Researcher: The target is a MoeA C-terminal domain-containing protein from Euteleostomi.

Target sequence: MQGILDPRPTIIKARLSCDVKLDPRPEYHRCILTWHHQEPLPWAQSTGNQMSSRLMSMRSANGLLMLPPKTEQYVELHKGEVVDVMVIGRL

Starting nanobody, numbered sequentially: EVQLVESGGGLVQAGDSLRLSCTASGRTSSFSTFAWFRQAPGKEREFVSVIALIDGRTDYADSVRGRFSISADSAKNTVYLQMNSLKPEDTAVYYCAVLDTFFFARADDAGMYNHWGQGTQVTVSS

Backbone model:
């Protein structure tokens, strides 16, 4: 039996809700994807250690924000920038 | 550290095909993203194509869509760019780049890639 299905991750584009400082290594942050009326891309809000996001951390994360490592040219990503998010929950 | 070596460039006539190879030495992960960029003399480096190893999705600059095809052979740590129906405006040095994560949102931003090959020259005569 060689019909092994390889479940590929669902990865979509989203806009960052906040500035994000990049690490030397790739990072993956739990986030909540939210679609706004008349906008084609959702917004990704991290549910991490931010104190101001306590209400956000009580909501179920539905995405995993995929952050590239920092480079000499880019040490952070800014709010509104387009990023990649792996879907991990019910949208 | 990852090192990239491009090969397969050369002089061809308009309408011909070429296949470029980019071989990575060192470890790449299943999340790695590979891209081709090109730079003609006196011009800025421009995006050509990208492939994500995790799911094989690809993208292309509009100027090459339908003529170029990117693919990967993970067992050989090699990415290919099949270039068909070549035109004189495709003349450039072609560079391979890699990033060790999934990166499609800004795949056309050369500043986000942290490893680059030395390039291979492609010249298309009319």
């Amino acid at each position: 039996m060689q019909g092994i299905l390889d479940p590929r991750p669902t990865i979509i584009k989203a806009r960052l809700s906040c500035d994000v400082k990049l690490d030397p290594r790739p990072e993956y942050h739990r986030c909540i994807l939210t679609w706004h009326h008349q906008e084609p891309l959702p917004w990704a809000q991290s549910t991490g250690n931010q104190m101001s996001s306590r209400l956000m951390s009580m909501r179920s994360a539905n995405g995993l924000l995929m952050l590239p490592p920092k480079t000499e040219q880019y040490v952070e990503l800014h709010k509104g920038e387009v990023v990649d998010v792996m879907v991990i929950g019910r949208l | 550290e990852v090192q990239l070596v491009e090969s397969g460039g050369g002089l061809v006539q308009a309408g011909d095909s070429l296949r470029l190879s980019c071989t990575a030495s060192g470890r790449t992960s299943s999340f790695s993203t590979f891209a081709w960029f090109r730079q003609a003399p006196g011009k800025e480096r421009e995006f050509v194509s990208v492939i994500a190893l995790i799911d094989g999705r690809t993208d292309y600059a509009d100027s090459v869509r339908g003529r170029f095809s990117i693919s990967a052979d993970s067992a050989k740590n090699t990415v290919y760019l099949q270039m068909n129906s070549l035109k004189p405006e495709d003349t450039a040095v072609y560079y391979c780049a890699v990033l060790d994560t999934f990166f499609f949102a800004r795949a056309d931003d050369a500043g986000m890639y942290n490893h680059w090959g030395q390039g291979t020259q492609v010249t298309v005569s009319s």

Modeller: Every structure and change in binding here is predicted, not measured.

Researcher: Gain, loss or no change from the nanobody substitutions Phe104 to Arg and Gly111 to Ala?

Modeller: A large predicted loss. Originally, both residues hydrogen-bond through their backbones, Phe104 to target Asp84 and Gly111 to target Thr71. The variant has no reliable pose, and either substitution could be responsible. The starting design remains our template, the best so far.

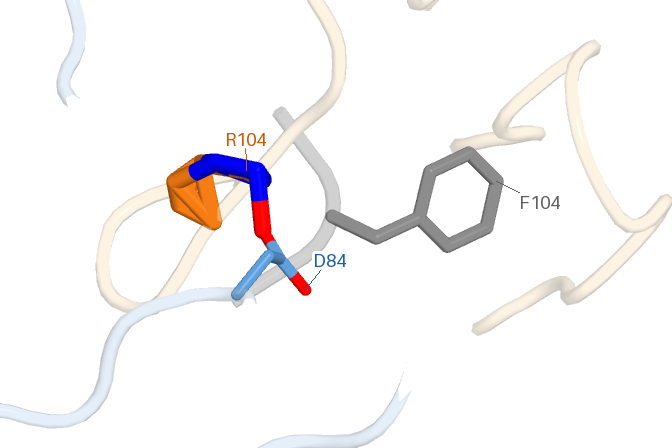
Phe104 to Arg near target Asp84, with the old side chain gray, the new one orange and target residues blue. Dashes in these pictures mark polar contacts in a single prediction; the description keeps to bonds found in a majority of the models.

Researcher: How does Phe102 to Trp change binding?

Modeller: It sharply erodes predicted binding. Phe102, in the CDR3 loop, rests against target Ile11, Met66 and Asp84. With Trp, no convincing complex emerges, perhaps because the double ring is too bulky for that space.

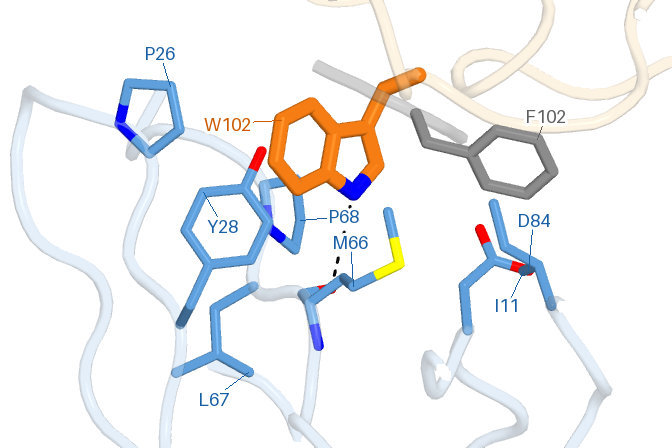
Phe102 to Trp, with target residues including Ile11, Met66 and Asp84.

Researcher: Should a design with Ala105 to Pro and Asn114 to Gln bind worse than the template?

Modeller: No, it should bind better. Pro105 cannot donate alanine's backbone hydrogen bond to target Asp84, but it packs against that residue and keeps Val82 and Val83. Asn114 only grazes target Pro69 and Thr71, whereas Gln114 settles against Pro69. Binder Ile54 also gains target Ile11, and binder Phe103 gains Leu77 and Val83. Proline may stiffen CDR3 in a useful shape, though the credit belongs to the pair. This becomes the template.

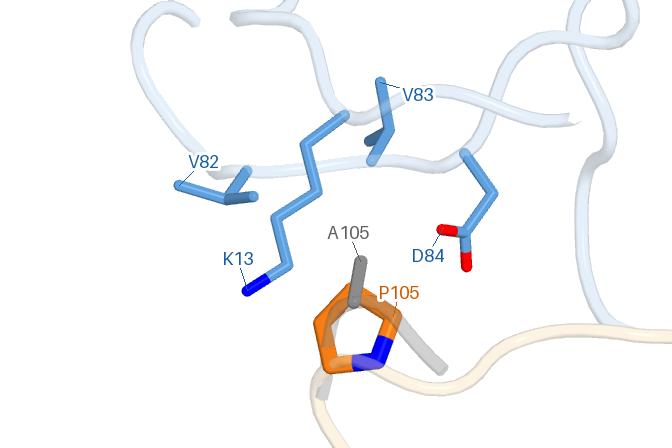
Ala105 to Pro, with target Lys13, Val82, Val83 and Asp84.

Researcher: Gain or loss from Phe31 to Tyr with Asp109 to Asn?

Modeller: A predicted loss, so the template stays. In CDR1, either ring at 31 touches target Tyr28, Met66 and Met86. In CDR3, either residue at 109 packs against and hydrogen-bonds to target Tyr74. These unchanged contacts don't explain the drop.

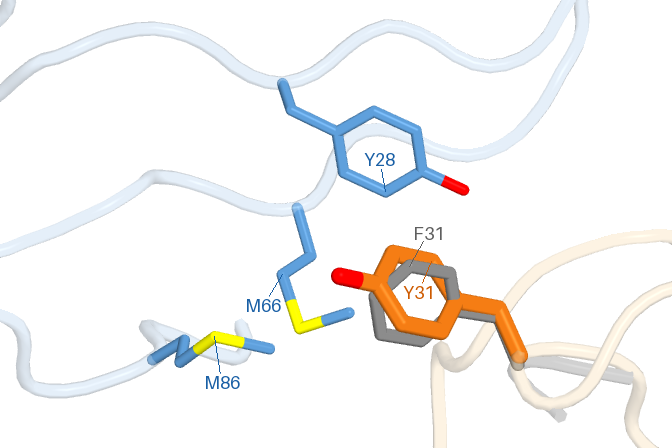
Phe31 to Tyr, with target Tyr28, Met66 and Met86.

Researcher: What does Phe102 to His do to binding?

Modeller: It greatly boosts predicted binding. His102 keeps the packing against target Ile11 and Met66, and turns a simple contact with Asp84 into a hydrogen bond. A compact ring with polar nitrogens seems to suit a site that is part greasy and part acidic. Although binder Ile54 loses touch with target Ile11, this is the new template.

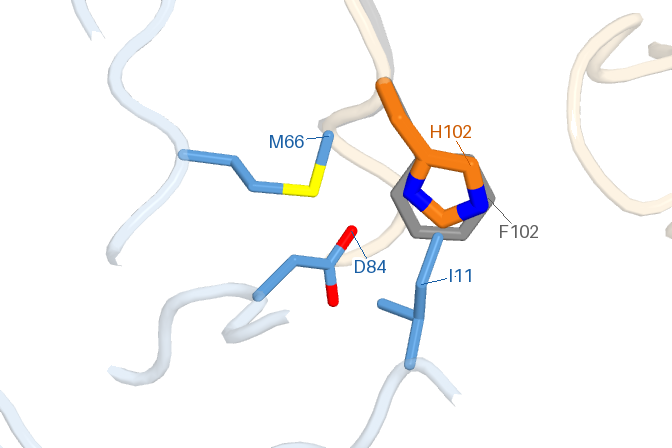
Phe102 to His, with target Ile11, Met66 and Asp84.

Researcher: Would Leu99 to Ile with Asp100 to Arg bind worse than the template?

Modeller: Yes, far worse by prediction. In the template's CDR3, Leu99 just brushes target Pro68 and Pro69, and Asp100 lies against target Pro26. The variant cannot be placed with confidence. Such modest contacts explain little, though the altered branching or reversed charge might disturb the loop.

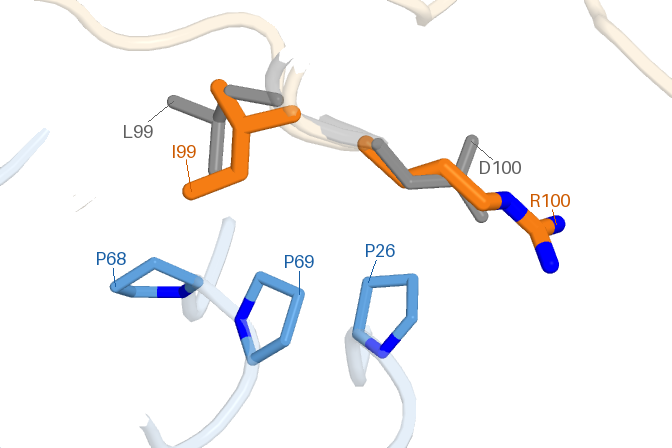
Leu99 to Ile and Asp100 to Arg, overlaid on the template's pose, with target Pro26, Pro68 and Pro69.

Researcher: Is Phe103 to Glu a gain, a loss or neither?

Modeller: A large computed loss, with no dependable pose. Phe103 in CDR3 sits against target Pro68, Leu77 and Val83. That nonpolar patch probably offers a carboxylate nothing to make up for leaving water.

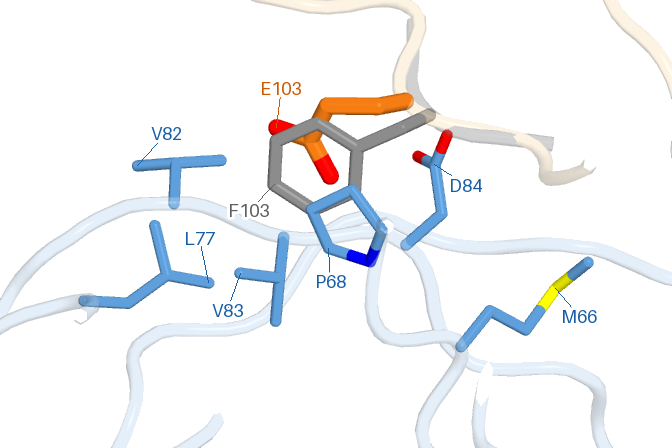
Phe103 to Glu, with target residues including Pro68, Leu77 and Val83.

Researcher: Briefly, how does Phe31 to Ile affect binding?

Modeller: It severely weakens predicted binding. The Phe31 ring spans target Tyr28, Met66 and Met86, while the Ile design finds no trustworthy pose. Being hydrophobic is apparently not enough here, and a flat ring's reach may matter.

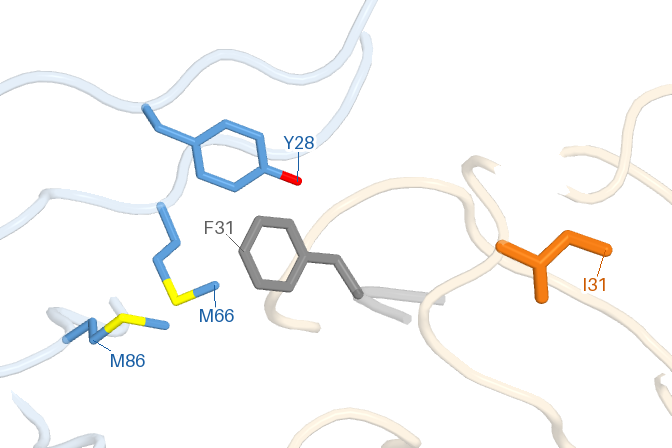
Phe31 to Ile, overlaid on the template's pose, with target Tyr28, Met66 and Met86.

Researcher: Should we expect weaker binding from Asp100 to Glu with Arg106 to Gln?

Modeller: Yes, the prediction is much weaker, and the pose is uncertain. In the template, Asp100 touches target Pro26, while Arg106 leans on target Tyr74 and forms a salt bridge with Glu81. Neutral Gln cannot supply that charge pairing, a plausible cause, but Glu100 may contribute too.

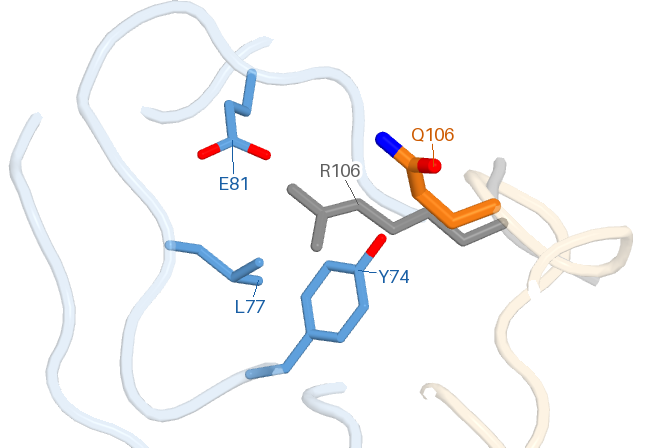
Arg106 to Gln, with target Tyr74, Leu77 and Glu81.

Researcher: Gain, loss or no change from Ile54 to Tyr with Phe104 to Leu?

Modeller: A predicted gain. Ile54, in CDR2, touches only target Pro9. Tyr54 packs against target Arg8, Ile11 and Met86, hydrogen-bonds to the backbone of Pro9, and uses its own backbone to bond with Arg8. Leu104 preserves the backbone bond to target Asp84. The new contacts point toward tyrosine, although neither substitution is seen alone. Both enter the template.

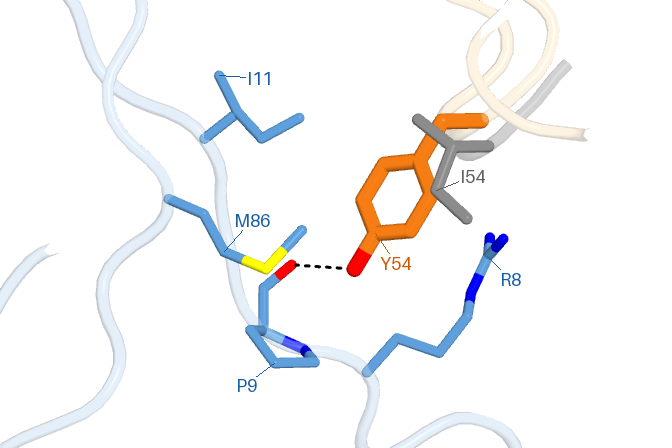
Ile54 to Tyr, with target Arg8, Pro9, Ile11 and Met86.

Researcher: How do Pro105 to Leu and Asp109 to Glu change binding?

Modeller: They cut predicted binding sharply. Pro105 covers target Val82, Val83 and Asp84, but Leu105 meets only Val82. Glu109 retains the hydrogen bond to target Tyr74 while losing the packing against it. Both longer side chains seem to fit less snugly, and their effects can't be separated.

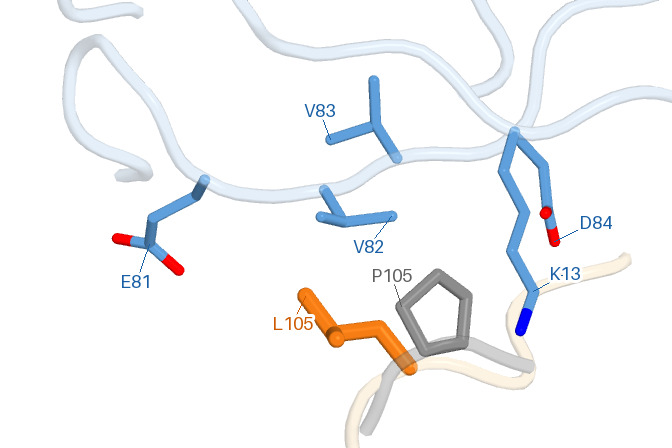
Pro105 to Leu, with target Lys13 and Glu81 through Asp84.

Researcher: Is the Phe103 to Asn design likely to bind worse than the template?

Modeller: Yes, it should bind far worse. Asn103 gives up target Pro68, Leu77 and Val83 and makes a backbone hydrogen bond to Asp84, while binder Leu104 loses its own. Binder Thr101 also loses its hydrogen bond to target Tyr28, and binder Tyr54 leaves target Met86. New packing from Phe31 and His102, on target Ile11 and Asp84 respectively, doesn't compensate. Together with the Glu result, this suggests that Phe103 is a hydrophobic anchor.

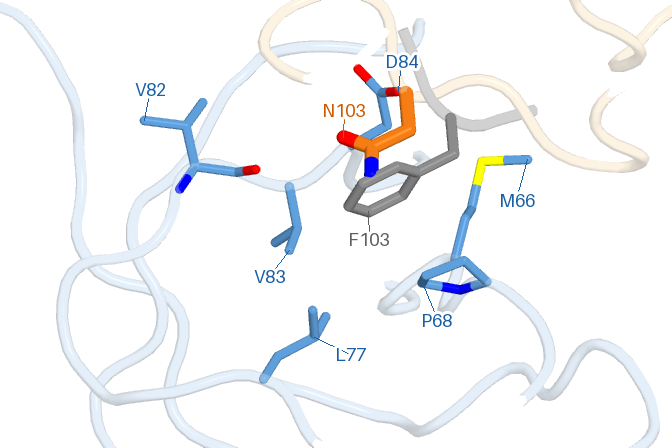
Phe103 to Asn, with target residues including Pro68, Leu77, Val83 and Asp84.

Researcher: Gain or loss from Phe31 to Asn with Asp100 to Leu?

Modeller: A large predicted loss. Asn31 abandons target Met66 and Met86 and scarcely reaches Tyr28. Asp100 skims target Pro26 and Tyr28, and Leu100 skims only Pro26. The hydrogen bonds from binder Thr101 to target Tyr28 and from binder His102 to target Asp84 also disappear. Losing the ring is a likely factor, given the Ile31 result, but Leu100 may share the blame.

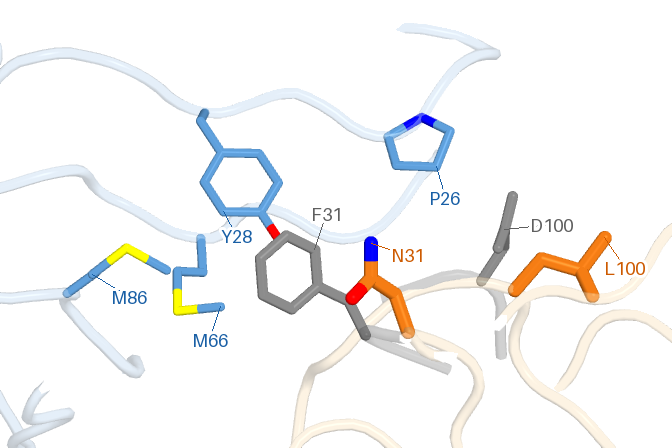
Phe31 to Asn and Asp100 to Leu, with target Pro26, Tyr28, Met66 and Met86.

Researcher: What happens to binding with Tyr54 to Phe and Leu104 to Ile?

Modeller: It falls steeply in the prediction. Phe54 packs against target Pro9 and Ile11, but loses both of tyrosine's hydrogen bonds and the packing on Arg8 and Met86. Ile104 keeps the backbone bond to target Asp84, and binder His102 adds packing there. The tyrosine hydroxyl may hold the ring in position, though isoleucine's branching near the backbone could also hurt.

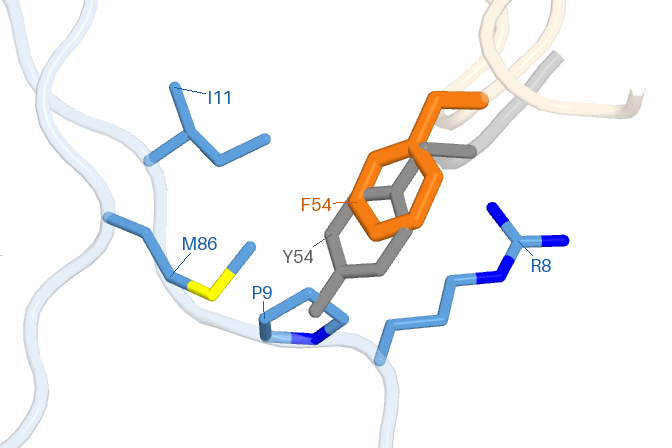
Tyr54 to Phe, with target Arg8, Pro9, Ile11 and Met86.

Researcher: Should His102 to Val with Asp108 to Tyr bind worse than the template?

Modeller: Yes, it is predicted to bind worse. Val102 still touches target Ile11 but loses Met66 and the hydrogen bond to Asp84, which instead forms a salt bridge with binder Arg57. Neither residue at 108 makes lasting contact with the target. Valine is probably too short and nonpolar to do histidine's job, though an indirect effect of Tyr108 remains possible.

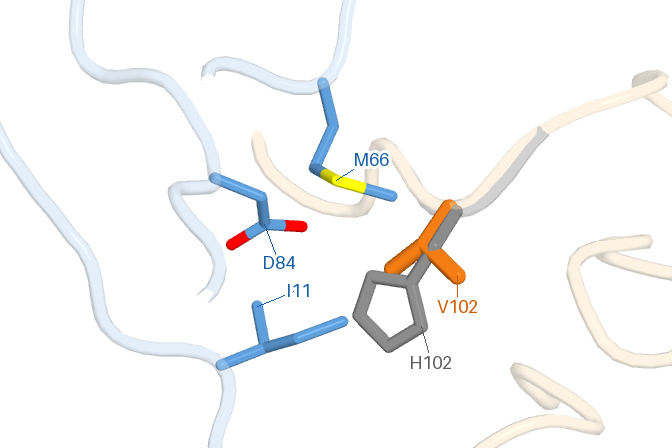
His102 to Val, with target Ile11, Met66 and Asp84.

Researcher: Gain, loss or no change from Tyr54 to Asp with Arg106 to Phe?

Modeller: A large computed loss, leaving no credible pose. Asp lacks the ring that Tyr54 lays against target Arg8, Ile11 and Met86, and Phe cannot replace the salt bridge from Arg106 to target Glu81. Either could account for it.

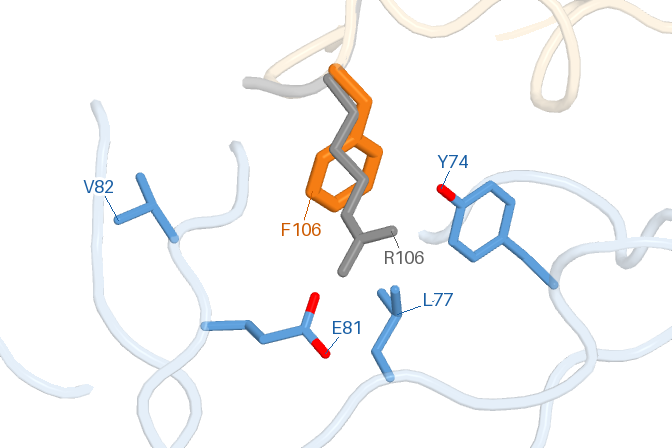
Arg106 to Phe, overlaid on the template's pose, with target Tyr74, Leu77, Glu81 and Val82.

Researcher: Which design is best overall?

Modeller: The one carrying Ile54 to Tyr, Phe102 to His, Phe104 to Leu, Ala105 to Pro and Asn114 to Gln. It is predicted to bind far better than the starting nanobody, with a confidently modelled interface.

Its sequence is: EVQLVESGGGLVQAGDSLRLSCTASGRTSSFSTFAWFRQAPGKEREFVSVIALYDGRTDYADSVRGRFSISADSAKNTVYLQMNSLKPEDTAVYYCAVLDTHFLPRADDAGMYQHWGQGTQVTVSS

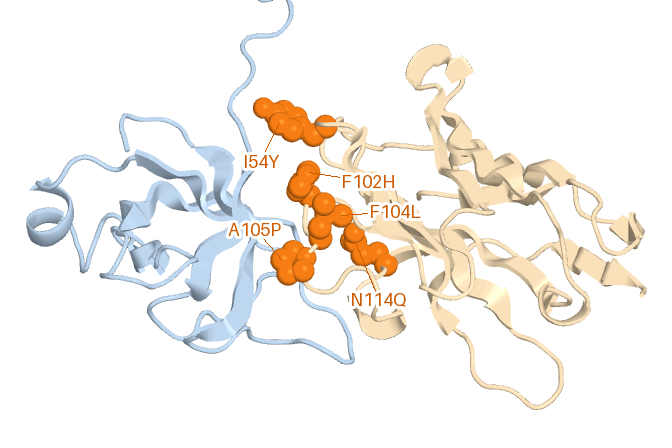
The whole final complex, with the target pale blue, the binder pale orange and side chains that differ from the start as orange spheres.

Researcher: What does this target want from a binder?

Modeller: The predictions favor a CDR3 fitted closely along target Val82 to Asp84. The clearest preferences are His102, combining packing with a hydrogen bond to target Asp84, and Phe103, covering the nonpolar patch at target Pro68, Leu77 and Val83. In CDR1, they favor Phe31 against target Tyr28, Met66 and Met86.

Paired substitutions give less certain support for Tyr54, with its ring and hydroxyl near target Arg8 to Ile11, and for compact Pro105, positive Arg106 facing target Glu81, and short Asp109 at target Tyr74. Leu104 and Gly111 supply backbone hydrogen bonds, while Thr101, Met112 and Gln114 complete the interface.

The predictions argue against extra bulk at binder position 102, polar replacements at 103 and losing the ring at 31. More tentatively, they discourage removing the hydroxyl at 54 or the charge at 106.